Reshaping an antibody interface on ribosomal protein uL29

The target, large ribosomal subunit protein uL29 from Coxiella burnetii, presents a helical surface where leucines, a phenylalanine and a methionine lie among charged and amide side chains. An antibody Fv must cover the greasy parts without stranding their polar neighbors. All structures and outcomes here are model predictions, untested by experiment.

Target sequence: MNVNDLRNKTKAELKKELLELLKEQFNLRMQKGGGEAPRPHLFKRVRRDIARVKTLLGEKERNNE

Starting Fv: VH: EVQLQQSGVELVRAGSSVKMSCKASGYTFTRDMSNWVKQRPGQGLEWIGYNYPGYGRIAYNEKFKGKTTLTVDKSSSTAYMQLRSLTSEDSAVYFCARFYIGDNEPNSDYWGQGTTLTVSS VL: DIQMTQIPSSLSASLGDRVSISCRASQDIFFLLNWYQQKPDGTIKLLIYFALFLASGVPSRFSGSGSGTDYSLTISNLEQEDIATYFCQQLSMAPFTFGGGTKLEIK

Numbering is sequential along each chain. Binder residues carry HC (heavy chain) or LC (light chain); unlabeled residues belong to the target. Each mutant is built on the incumbent, the best design so far, and its substitutions carry forward only if it wins.

1. HC R57K alters a CDR-H2 arginine that lies against Gly33 and hydrogen-bonds to its backbone. The prediction places it level with the incumbent, which stays. Lysine bonds to the Met30 and Gly33 backbones, so either long cation seems to serve.

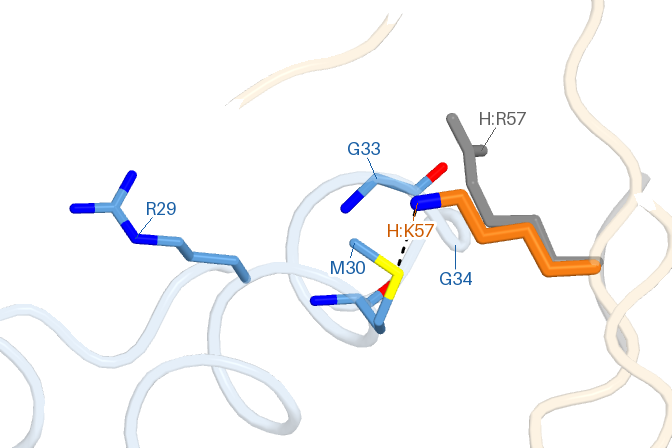
HC R57K near Met30, Gly33 and Gly34, with the old side chain gray, the new one orange and target residues blue. Each close-up shows one of several predicted models, with close polar atoms joined by dashes; only those that persist from model to model count as bonds in the text.

2. HC N107P replaces a CDR-H3 asparagine that grazes Leu19 and Lys23. The binder is predicted to hold the target more firmly, and this mutant becomes the incumbent. Proline packs against Lys23, and HC Glu105 gains a backbone hydrogen bond to that lysine. The ring may steady the loop in a useful shape.

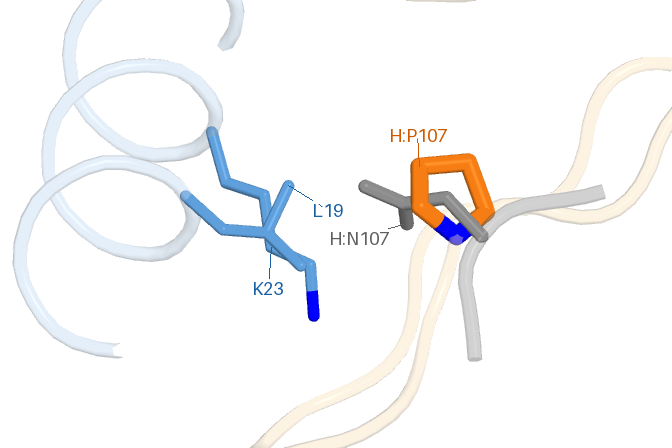
HC N107P beside Leu19 and Lys23.

3. HC I101Y and N104H join LC F53W and S92N. The original residues respectively touch Lys23 and Phe26, graze Glu20 and Lys23, cover Leu18, Leu19 and Leu22, and hydrogen-bond to Arg29. The computed effect on binding is detrimental. LC Trp53 keeps the leucines, but HC Tyr101 leaves Lys23 and HC Asp103 approaches Glu20, where like charges may repel.

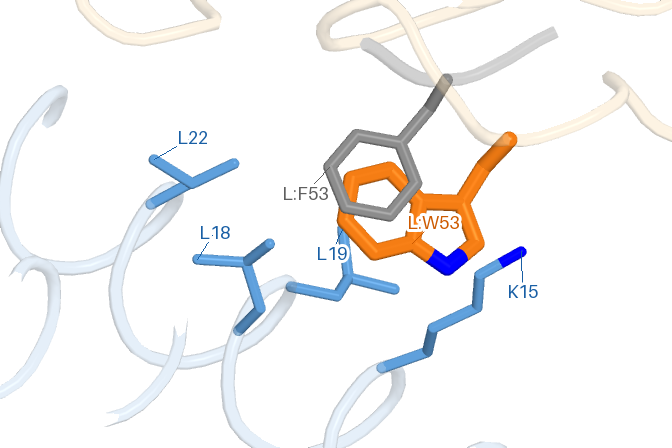
LC F53W with Lys15, Leu18, Leu19 and Leu22.

4. HC Y55L comes with LC F53L, L91E and F96Y, changing contacts with Asn27, Met30, Gln31, the leucine patch and Phe26. Predicted binding is greatly weakened. No reliable pose emerges, so any explanation is tentative, but a carboxylate against Phe26 could be costly to bury.

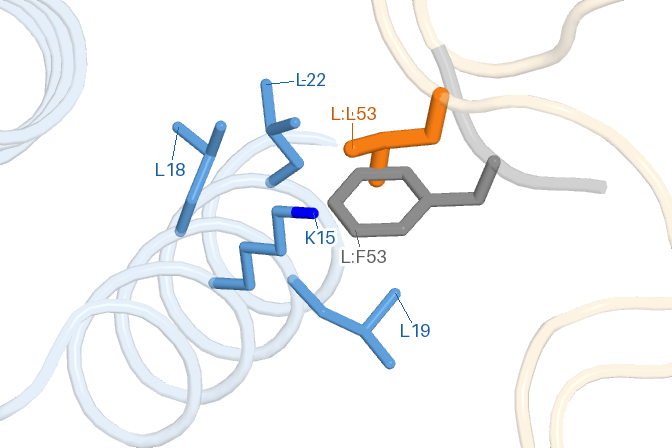
LC F53L with Lys15, Leu18, Leu19 and Leu22.

5. HC R57Q accompanies LC L32W, L52E and S92Q. In the incumbent, these positions respectively form a salt bridge with Glu36, cover Gln25 and Phe26, skim Leu18 and Lys54, and bond to Arg29. Modelling puts the mutant far below the incumbent. LC Glu52 pairs with Lys54, but the Glu36 bridge disappears and LC Phe30 loses Gln25, perhaps displaced by the bulky tryptophan.

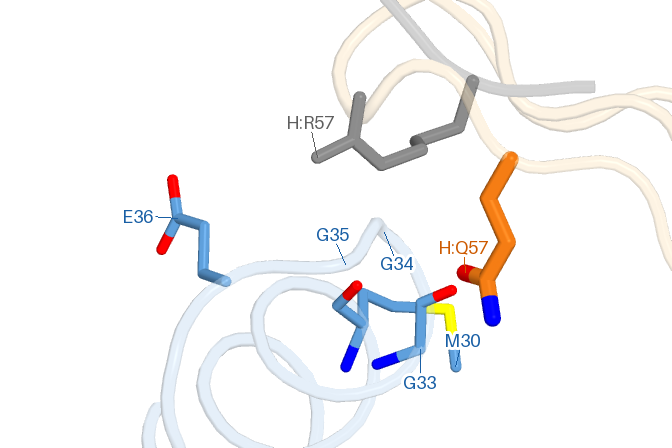
HC R57Q near Met30, Gly33, Gly34 and Glu36.

6. HC Y55G and G102F join LC L52T and F53S. The outgoing aromatics cover Met30, Gln31 and the leucine patch, the glycine's backbone bonds to Lys23, and the leucine skims Leu18 and Lys54. The modelled binder holds the target much less firmly. HC Gly55 and LC Ser53 make no stable contact, and HC Phe102 lacks the hydrogen bond. Uncovering both ends of the site probably contributes.

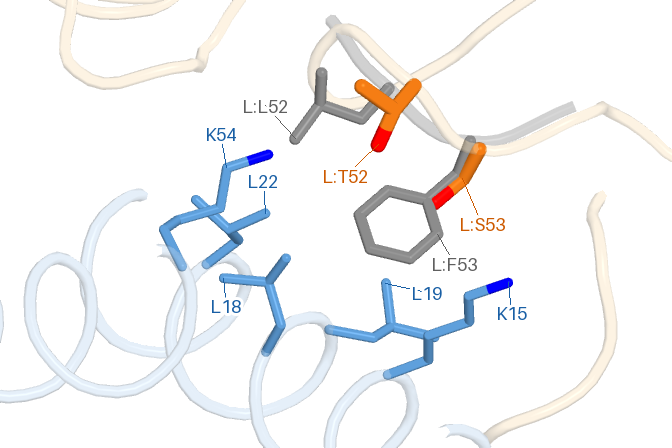
LC F53S and L52T with Leu18, Leu19, Leu22 and Lys54.

7. HC Y55R and P106V come with LC F31I and F53I. The proline only brushes Leu19, while the three rings cover Met30, Gln31, the leucines, Ile50 and Lys54. The predicted effect is strongly detrimental. HC Arg55 retains only Asn27, LC Ile31 loses Ile50, and LC Ile53 reaches only Leu19. Isoleucine is hydrophobic, but apparently lacks the ring's reach.

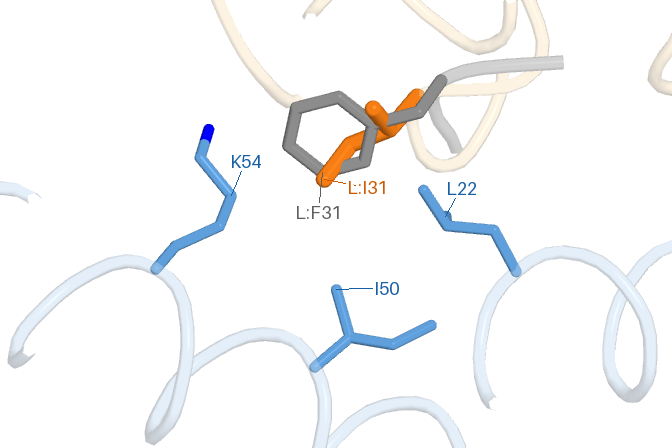
LC F31I with Leu22, Ile50 and Lys54.

8. LC F96Y adds a hydroxyl to a CDR-L3 ring resting on Met30. Predicted binding is essentially unchanged, and the incumbent stays. Tyrosine only brushes Phe26 and Met30, suggesting that close packing here matters little.

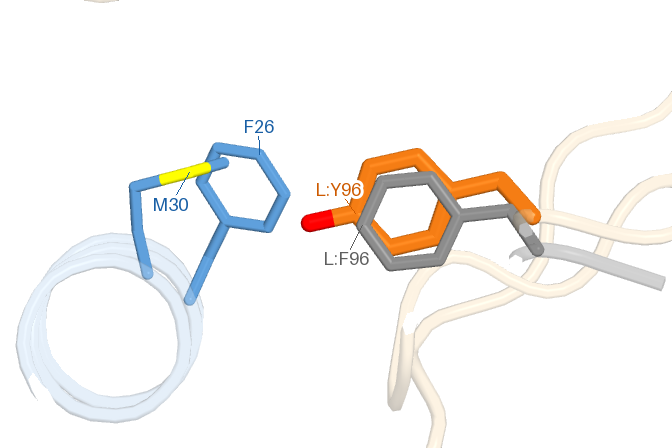
LC F96Y beside Phe26 and Met30.

9. HC Y55F removes the hydroxyl from a tyrosine that bonds to Asn27 and lies on Met30 and Gln31. The model rates it level with the incumbent, so it is set aside. Phenylalanine packs against all three residues, implying that the hydrogen bond is dispensable.

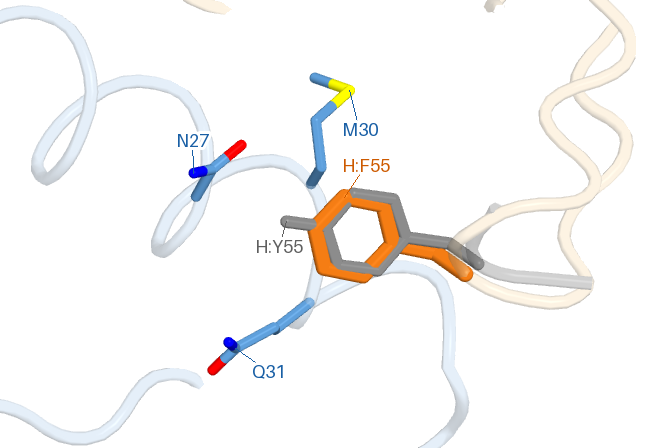
HC Y55F with Asn27, Met30 and Gln31.

10. LC F50Y alters a central CDR-L2 ring touching Leu19, Leu22, Lys23 and Phe26. The binder is expected to hold the target less firmly. Tyrosine keeps all but Phe26. Its hydroxyl may be poorly accommodated in these largely nonpolar surroundings.

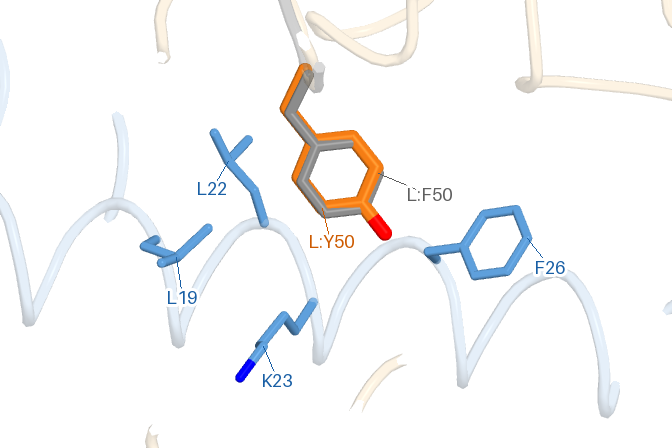
LC F50Y among Leu19, Leu22, Lys23 and Phe26.

11. LC M93S shortens a CDR-L3 residue with no lasting target contact. The computed effect is neutral, and the methionine stays. Serine makes no stable contact either, as fits a position outside the interface.

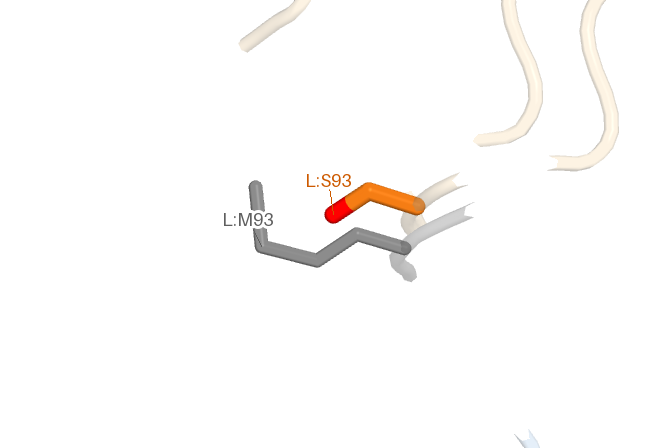
LC M93S, with no target residue close enough to draw.

12. HC G102K and D103W alter two residues at Lys23, while LC L32I and F50W alter two that share Phe26. Predicted binding is much weaker. The model finds no trustworthy pose; three enlarged side chains near Lys23 may simply overcrowd it.

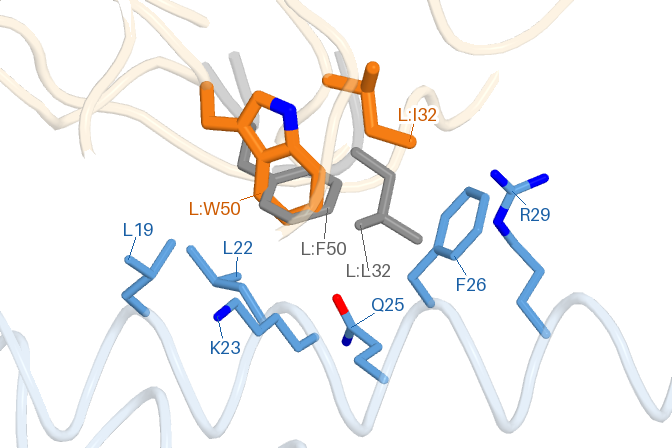
LC F50W and L32I with Leu22, Lys23, Gln25 and Phe26.

13. HC I101R and D103G join LC F50H and S92R. The isoleucine and phenylalanine both pack against Lys23 and Phe26, the aspartate grazes Lys23, and the serine bonds to Arg29. The prediction falls far below the incumbent. The pose is uncertain, but adding arginines and removing an acid beside Lys23 and Arg29 plausibly creates repulsion.

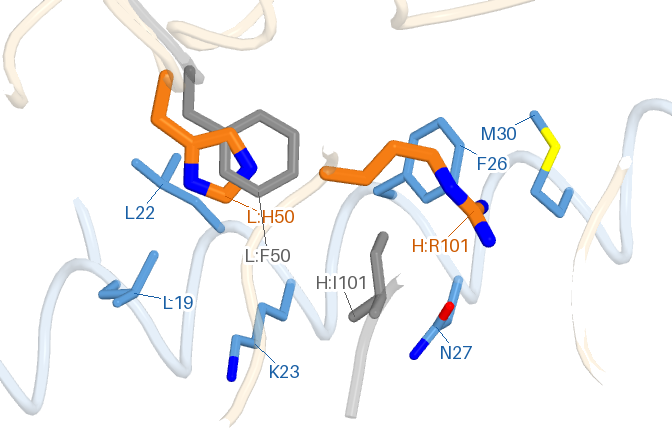
HC I101R and LC F50H, laid onto the earlier design's pose, near Leu22, Lys23 and Phe26.

14. HC Y52I and E105I accompany LC F30N and Y49N. The originals respectively contact Met30; Lys23; Gln25, Arg29 and Arg47; and Leu19. The modelled binder holds the target less firmly. HC Ile52 keeps Met30, but LC Asn30 bonds to Lys54 instead of its former partners, LC Asn49 only grazes Leu19, and CDR-H3 loses several Lys23 contacts. The Fv appears to shift.

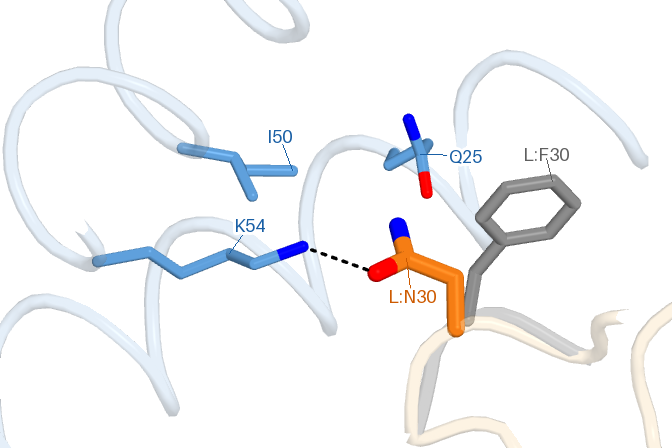
LC F30N near Gln25, Ile50 and Lys54, with the old binder laid onto the new pose.

15. LC L32F enlarges a CDR-L1 residue lying on Gln25 and Phe26. The predicted effect is neutral, so the leucine stays. The ring adds Leu22 and Arg29, but LC Phe30 loses Gln25, as it does alongside LC Trp32. Gains and losses may cancel.

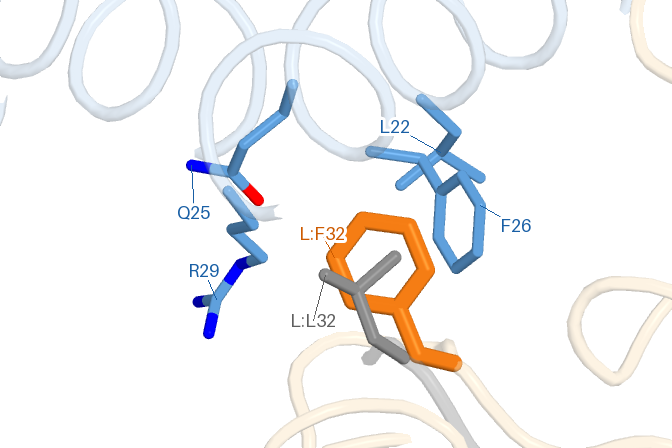
LC L32F with Leu22, Gln25, Phe26 and Arg29.

16. HC R57Y, F99Y and G102T join LC L91A. The arginine pairs with Glu36, the glycine bonds to Lys23, and the other two touch Phe26. Computed binding is weakened. Those partners are retained, but HC Tyr57 trades the salt bridge for a hydrogen bond and spreads onto Met30 and Gln31, which HC Tyr55 loses. The two rings may compete.

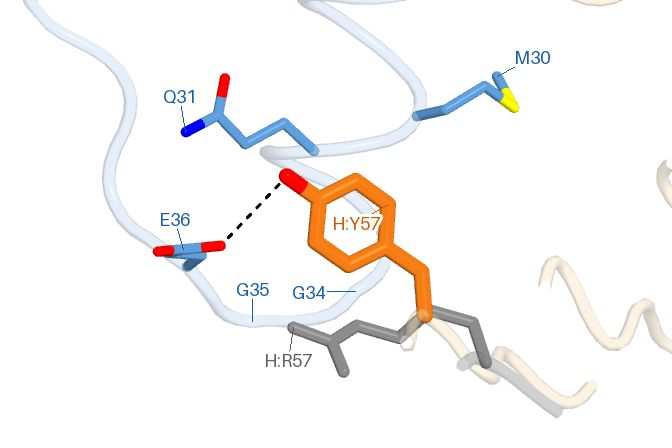
HC R57Y with Met30, Gln31, Gly34 and Glu36.

17. HC Y55F, R57K and D103P come with LC F31Y. The old residues respectively contact Asn27, Met30 and Gln31; Gly34 and Glu36; Lys23, lightly; and Leu22, Ile50 and Lys54. The model places this mutant above the incumbent, which it replaces. Both rings keep their partners, HC Lys57 bonds to the Met30 backbone, and HC Asn104 gains a backbone bond to Glu20. Proline may shape the loop while removing an acid near Glu20. HC Y55F and R57K were each neutral alone, but no single substitution can be credited.

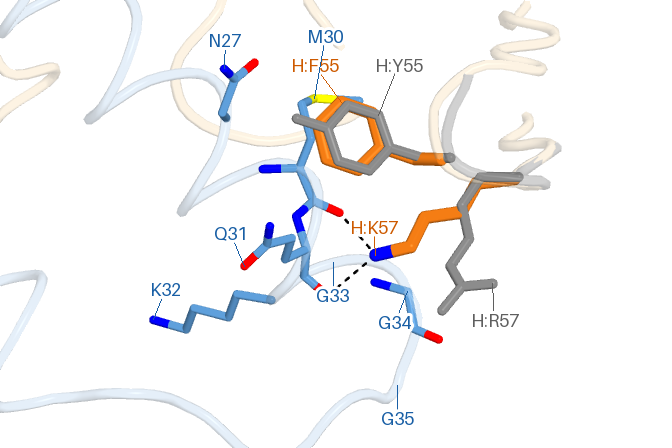
HC R57K and Y55F with Asn27, Met30, Gln31 and Gly34.

The best design overall carries HC Y55F, R57K, D103P and N107P with LC F31Y, and is predicted to bind better than the starting Fv.

Final Fv: VH: EVQLQQSGVELVRAGSSVKMSCKASGYTFTRDMSNWVKQRPGQGLEWIGYNYPGFGKIAYNEKFKGKTTLTVDKSSSTAYMQLRSLTSEDSAVYFCARFYIGPNEPPSDYWGQGTTLTVSS VL: DIQMTQIPSSLSASLGDRVSISCRASQDIFYLLNWYQQKPDGTIKLLIYFALFLASGVPSRFSGSGSGTDYSLTISNLEQEDIATYFCQQLSMAPFTFGGGTKLEIK

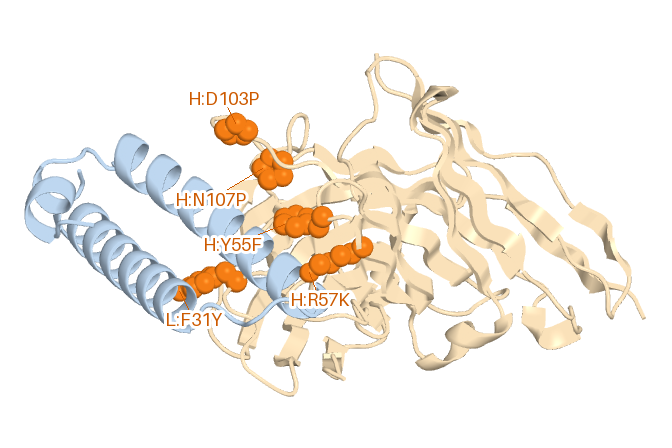
The final complex, with the target pale blue, the binder pale orange and side chains that differ from the start as orange spheres.

The predictions favor broad nonpolar cover along the helix. Aromatics at LC 30, 31 and 53 span Gln25, Arg29, Ile50 and the leucine patch, and LC 50 prefers phenylalanine to tyrosine. Hydrophobic residues at HC 33, 99 and 101 and LC 32 and 91 surround Phe26, while rings at HC 50, 52 and 55 cover Met30. HC 57 suits lysine or arginine. CDR-H3 meets Glu20 and Lys23 through backbone hydrogen bonds, and does well with glycine at HC 102 and proline at HC 107, and possibly HC 103.

The predictions discourage shrinking the aromatic contacts, placing charge against Phe26 and crowding Lys23, although these warnings rest on combined substitutions. Extra contacts alone, as at LC 32, need not improve predicted binding.